Mutating a minibinder against holo-[acyl-carrier-protein] synthase

The target is holo-[acyl-carrier-protein] synthase from a Gemmatimonadales bacterium.

Target sequence: MGVGIDLIDLSRAEQLLERKGSRALRRLLTESERRSIQHRRPLVQHFASRLAAKEAVYKALQGLPDTRGIGWRDIEVERGPTGRPSVRLHGTAARVMAAYPDLSIHLALSHSATTAGAVAVLEVGTPGSRPISGSTS

Starting binder sequence: MRRIIKAFPTRVTDSDVESVRRIADQAQEDLRELLKGSDSDFFLEVHRDDNGKLKLTATITITFS

Structure prediction before any mutation:
Amino acid sequence: MGVGIDLIDLSRAEQLLERKGSRALRRLLTESERRSIQHRRPLVQHFASRLAAKEAVYKALQGLPDTRGIGWRDIEVERGPTGRPSVRLHGTAARVMAAYPDLSIHLALSHSATTAGAVAVLEVGTPGSRPISGSTS
Amino acid sequence: MRRIIKAFPTRVTDSDVESVRRIADQAQEDLRELLKGSDSDFFLEVHRDDNGKLKLTATITITFS
Repeated sequence: MGVGIDLIDLSRAEQLLERKGSRALRRLLTESERRSIQHRRPLVQHFASRLAAKEAVYKALQGLPDTRGIGWRDIEVERGPTGRPSVRLHGTAARVMAAYPDLSIHLALSHSATTAGAVAVLEVGTPGSRPISGSTS
Repeated sequence: MRRIIKAFPTRVTDSDVESVRRIADQAQEDLRELLKGSDSDFFLEVHRDDNGKLKLTATITITFS
């Protein structure tokens, strides 16, 4: 069981986009994430909420062993079937979670005019709970 | 029996209390819906620490029979 929280100022995220542009998007987001936000407005809000989500999930995972080397693109934010945010793990993050098939990650995203926020919950399921699926290896 | 897990943001934002409360209220609503099939309860609380810094605390309470 673990919990992670992060808050990101939209002005800071905007400054990053202004300085780095598409380079920031390519370094921090997966291709799927970039496609999912490319036409969303305001772009900075959707960019910042992915960053907050990735940080929150990373923090929630820190209760597990061997989490070194988890990168920004190892934690992918996607839209689940109900329209709610969900998480897809890649690389090191996927390998860490593969050792715990009964763990699930839940994600909530929210924002204000000035701030993007995310909360991630790592829950131990009962038999029948769905594990976090990885897309690599 | 109860087990409580707490989490805090690593960084405190410059955002005002109203902004952080709005974020907390929405996140709590969403996460309670996702967790409603479990014996868990979930709370987000906005408060100031001993230094006057604005904090957001997540608490998960798990009840076992």

All structures and binding effects described here are computed predictions, not experimental findings.

The first step is L34M, in the binder's helix, where Leu34 rests against the target's Arg84. The predicted interaction between the target and the L34M variant benefits. Met34 keeps that contact and also reaches His106 and Leu107 on a target strand, probably because its unbranched chain extends farther. The variant becomes the parent sequence, the best design so far, on which mutations are made and against which they are judged.

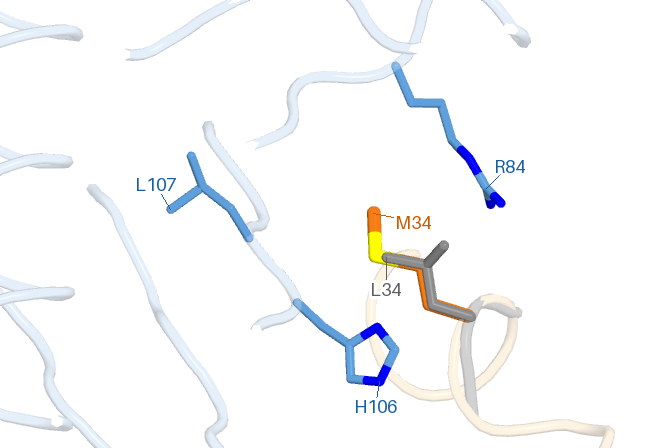
L34M beside target Arg84, His106 and Leu107, with the old side chain gray, the new one orange and target residues blue. Here and below, any dashes link polar atoms that lie close in one sampled model; the discussion ignores those that don't recur across predictions.

S19I replaces a helix serine that hydrogen bonds to target Ser112 and Thr114. Predicted affinity is greatly diminished versus the parent sequence. The variant cannot be placed reliably on the target, and Ser19 stays. Isoleucine has no hydroxyl for those bonds, and its bulk may crowd this polar site.

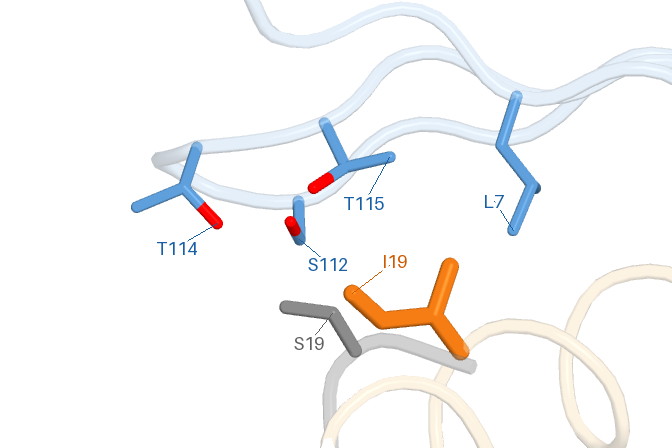
S19I with target Leu7, Ser112, Thr114 and Thr115.

L31M alters a helix leucine lying on target His106, Ala108, Val119 and Val121. In the L31M variant, the binder's modelled hold on the target is stronger. Met31 retains these partners and adds target Leu107 and Ala120, suggesting that a flexible hydrophobic chain spreads better across the two strands. Contacts also shift along the binder's first strand and the loop after it. The mutation is kept.

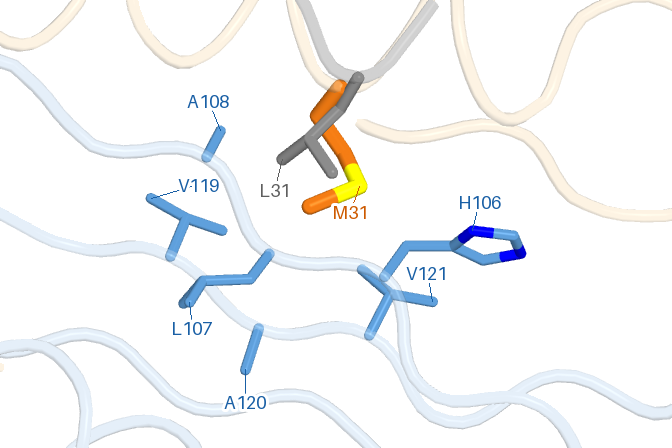
L31M with target His106 to Ala108 and Val119 to Val121.

The binder is next changed by F8I, in that loop, where the Phe8 backbone hydrogen bonds to target Lys59. What follows for predicted binding is impairment. Ile8 only grazes target Ile5, the Lys59 bond is gone, and binder Thr10 loses its backbone bond to target Asp6, although other loop contacts form. A side chain branched close to the backbone may reshape the loop. Phe8 remains.

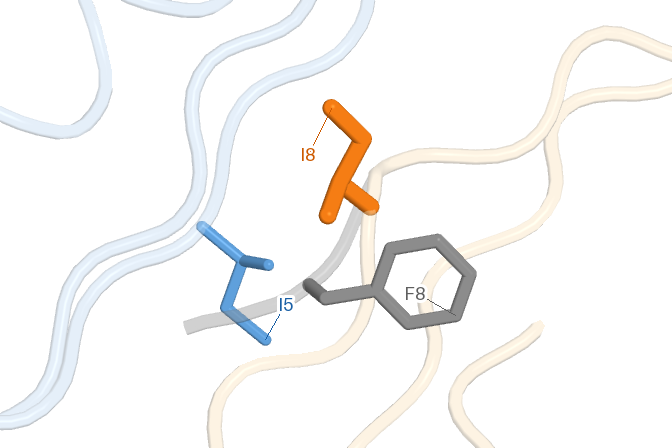
F8I beside target Ile5.

I23L concerns a helix residue touching target Ser110, His111, Ser112 and Thr115. With I23L included, the binder is expected to track the parent sequence closely. Leu23 gives up target Ser112 but gains Leu7, Gly117 and a backbone hydrogen bond to Ser110. The site seems to accept either isomer, and the mutation is not carried forward.

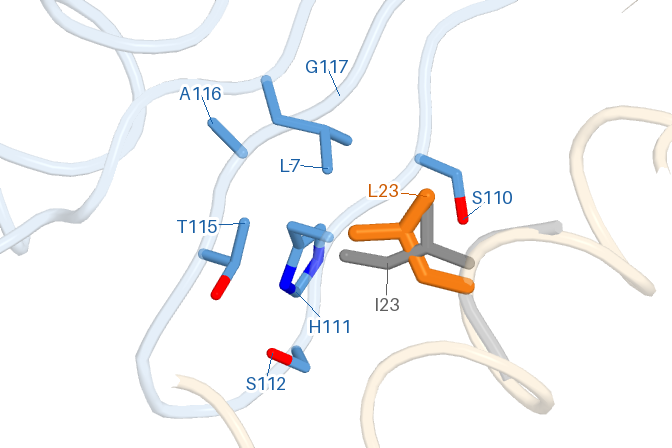
I23L among target Leu7, Ser110 to Ser112 and Thr115 to Gly117.

L56H lies in the binder's third strand, where Leu56 meets target Ile5 and Leu7. The computed interaction with the target suffers severely. No dependable bound arrangement emerges, plausibly because a polar ring is a poor partner for these aliphatic side chains. The parent sequence keeps Leu56.

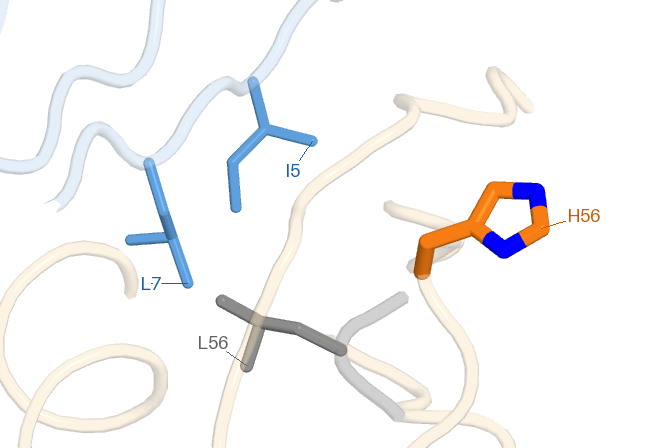
L56H, laid onto the parent's pose, with target Ile5 and Leu7.

Q26N shortens a helix side chain that leans on target Ser110. Predicted affinity is retained at about the level of the parent sequence. Asn26 scarcely reaches that serine, which suggests the contact contributes little. Gln26 is left in place.

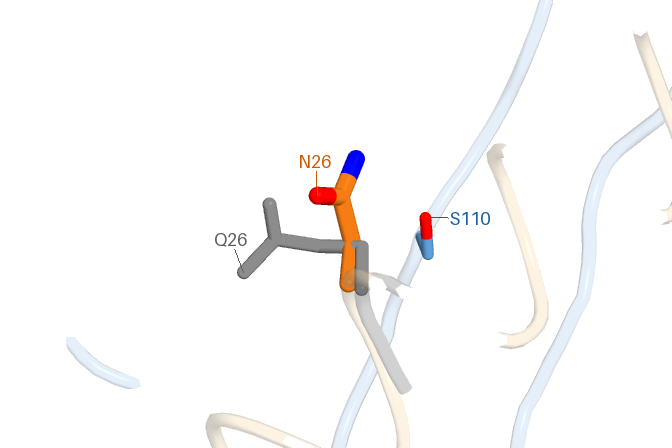
Q26N beside target Ser110.

T13R replaces a loop threonine that touches target Leu7 and hydrogen bonds to target Asp9. In the T13R variant, the binder's predicted hold is essentially unchanged. Arg13 forms a salt bridge with Asp9 but also approaches target Arg12, while nearby loop contacts rearrange. Attraction and repulsion may roughly cancel. Thr13 stays.

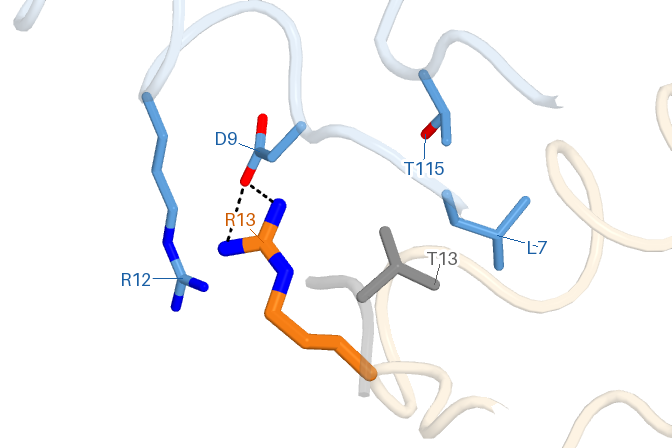
T13R with target Leu7, Asp9, Arg12 and Thr115.

The binder's helix is changed by M34F, where Met34 now lies against target His106, Leu107 and Ala108. What follows for modelled binding is a large impairment. Phe34 contacts target Arg84 and His106 but misses Leu107 and Ala108, and binder Met31 and Leu35 lose some packing. The rigid ring probably cannot follow the strand as methionine does. Met34 is retained.

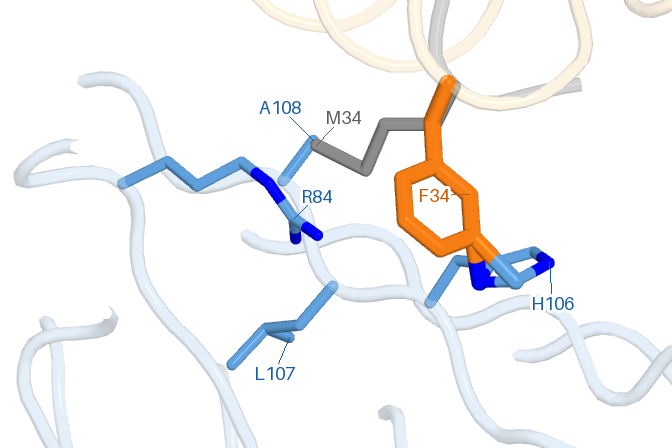
M34F with target Arg84, His106, Leu107 and Ala108.

E33L replaces a helix glutamate that only brushes target Arg84. As long as E33L is included, the binder is predicted to underperform the parent sequence. Leu33 is just as marginal a contact, and a few interactions elsewhere disappear, including binder Phe8's backbone bond to target Lys59. Local packing does not explain the result, though losing a negative charge near the arginine might. The mutation is dropped.

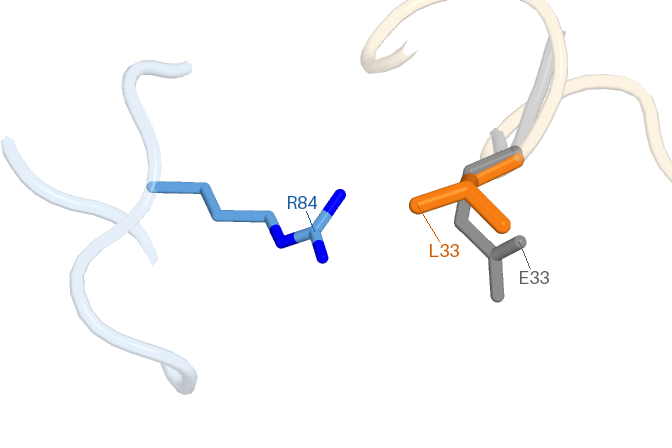
E33L beside target Arg84.

I60L sits in the binder's third strand, where Ile60 contacts target Val3 and Val121. The modelled interaction between the target and this variant benefits. Leu60 touches the same valines, while binder Phe42 gains target Val3 and binder Ser40 hydrogen bonds to target Glu123. Moving the branch point may let the binder's sheet settle more snugly. I60L joins the parent sequence.

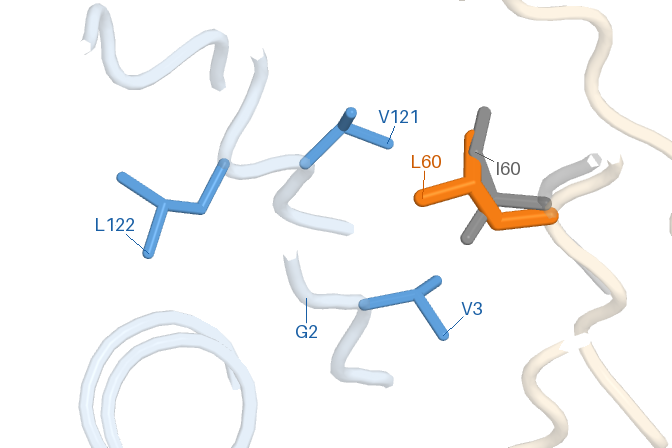
I60L with target Gly2, Val3, Val121 and Leu122.

L44K changes a leucine in the binder's second strand that lightly touches target Ile5 and Val119. Computed affinity falls far below that of the parent sequence. The variant has no reliable placement on the target. Lysine would probably bury a charge among hydrophobic groups, and it might also disturb the binder's own fold. Leu44 stays.

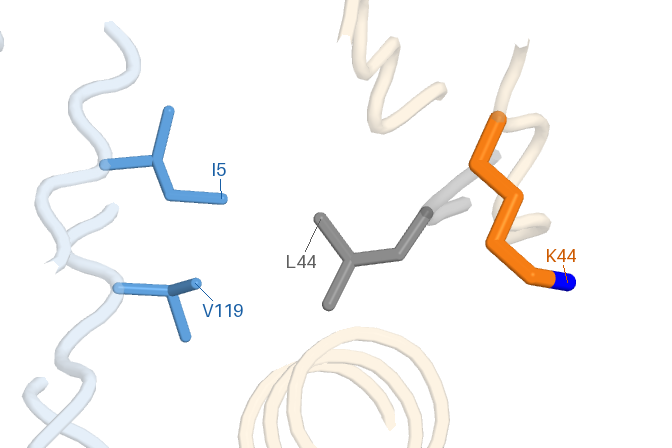
L44K, laid onto the parent's pose, with target Ile5 and Val119.

S38D replaces a loop serine that hydrogen bonds to target Glu123. In the S38D variant, the binder's predicted hold is weaker. Asp38 finds no lasting partner, and Glu123 loses binder Ser40 while bonding to the backbone of binder Lys36 and Gly37. Binder Phe42 and Leu60 also lose some packing. Repulsion between the carboxylates is a likely cause, and Ser38 remains.

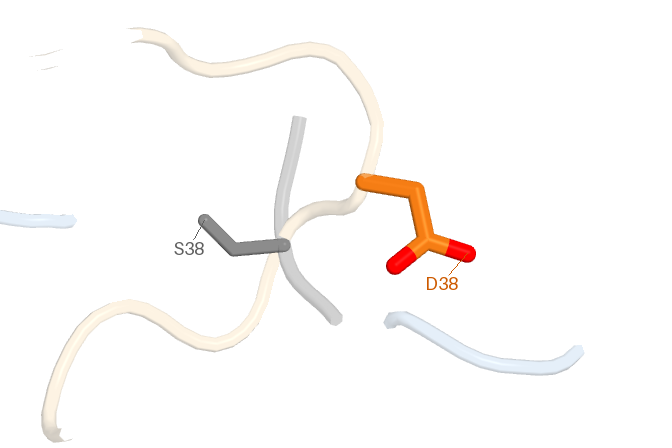
S38D, with the old binder laid onto the new pose and no target residue near enough to draw.

The binder is changed by D14N, at a loop aspartate whose backbone bonds to target Asp9 despite their like charges. No net effect on predicted binding follows. Asn14 preserves the bond and removes the charge pairing, so that repulsion apparently costs little. The parent sequence is left as it is.

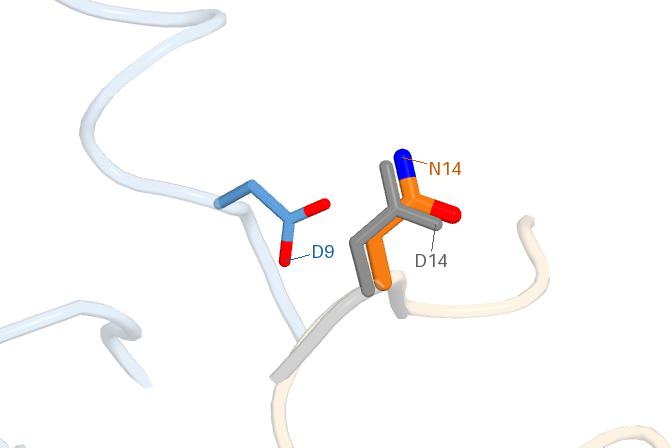
D14N beside target Asp9.

M34F is now tried in the parent sequence containing Leu60, with Met34 again on target His106, Leu107 and Ala108. With M34F included, the binder is expected to underperform by a wide margin. Phe34 once more touches only target Arg84 and His106. No contacts are lost elsewhere this time, which points to the ring's own fit as the problem. Met34 stays.

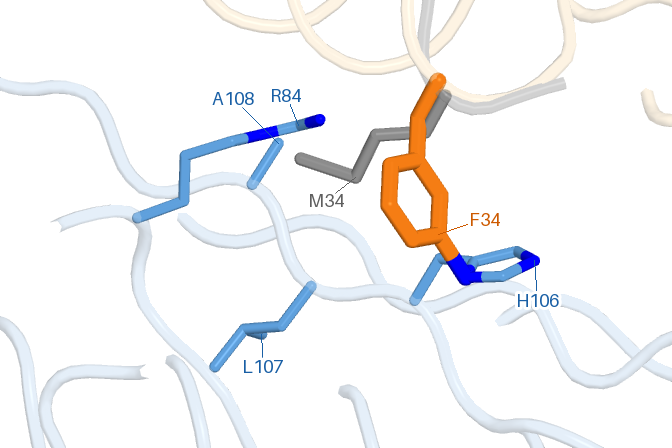
M34F beside target Arg84 and His106 to Ala108.

A58F enlarges an alanine in the binder's third strand that rests on target Ile5. The predicted interaction with the target suffers greatly. No trustworthy complex is obtained, perhaps because a space that suits a methyl group cannot hold a phenyl ring. Ala58 is retained.

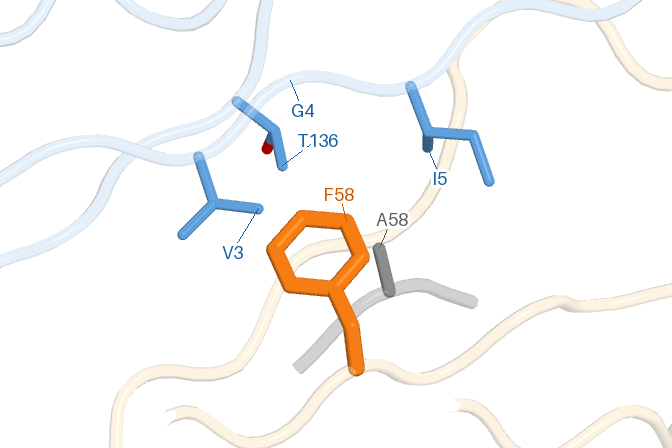
A58F with target Val3, Gly4, Ile5 and Thr136.

A27L enlarges a helix alanine that rests on target Val119. Predicted affinity improves over the parent sequence. Leu27 spans Ala108, Leu109 and Ser110 on one target strand and Gly117, Ala118 and Val119 on another, although binder Ile23 no longer presses on Ser110. The small target residues here probably leave a hollow that leucine fills. The mutation is adopted.

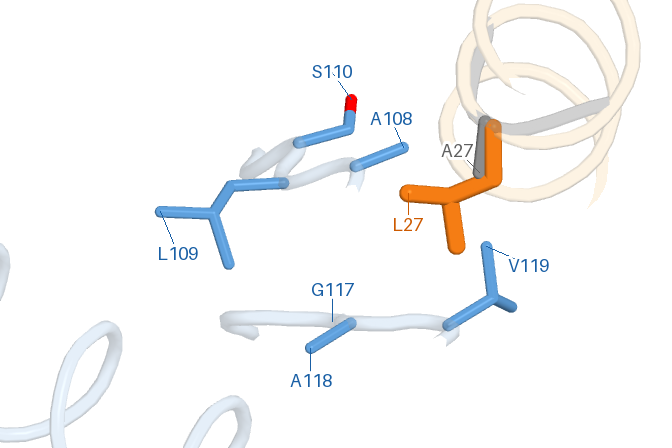
A27L with target Ala108 to Ser110 and Gly117 to Val119.

R11V replaces a loop arginine that lies against the similarly charged target Arg12. In the R11V variant, the binder's computed hold is weaker. Val11 makes no persistent target contact, and the hydrogen bonds from binder Phe8 and Thr10 to target Lys59, and from Thr10 to target Asp6, are lost. Disturbing the loop seems to outweigh any relief from repulsion. Arg11 remains.

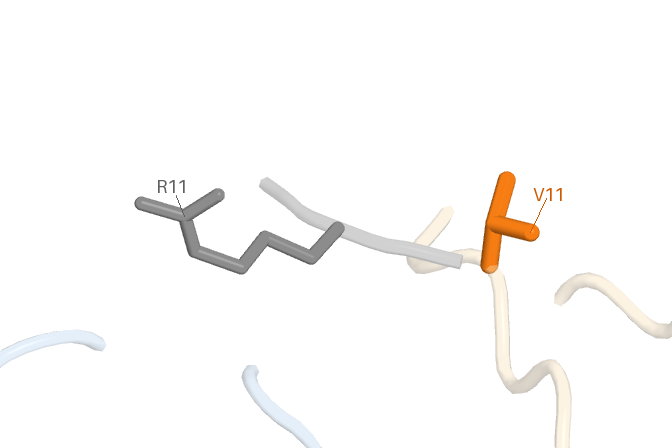
R11V, with the old binder laid onto the new pose and no target residue near enough to draw.

The best design overall is A27L+L31M+L34M+I60L. It is predicted to bind far better than the starting binder, and its interface is modelled with confidence.

Final binder sequence: MRRIIKAFPTRVTDSDVESVRRIADQLQEDMREMLKGSDSDFFLEVHRDDNGKLKLTATLTITFS

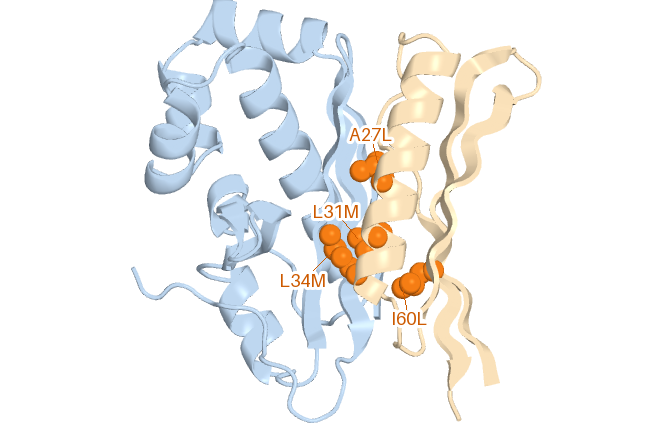
The whole final complex, with the target pale blue, the binder pale orange and side chains that differ from the start as orange spheres.

The predictions favor a binder that covers this target's strands with closely fitted hydrophobic side chains. On the binder's helix, that means leucine at 27 over target Ala108, Gly117 and Val119, and flexible methionines at 31 and 34 around target His106 and Leu107. At position 34, leucine does less well than methionine, and phenylalanine does far worse. Position 23 accepts isoleucine or leucine, and 26 accepts glutamine or asparagine. On the binder's sheet, which faces target Val3, Ile5, Leu7 and Val121, the favored residues are leucine at 44, 56 and 60 and a small alanine at 58. A charge at 44, a polar ring at 56 and a large ring at 58 are all best avoided.

Around this hydrophobic surface, the predictions favor preserving polar contacts: binder Ser19 near target Ser112, serine rather than aspartate at 38 near target Glu123, and glutamate at 33 near target Arg84. The binder loop that bonds to target Asp6, Asp9 and Lys59 tolerates arginine at 13 or asparagine at 14, with no predicted gain. It fares better with Phe8 and Arg11 than with the beta-branched replacements tried, each of which costs hydrogen bonds to the target.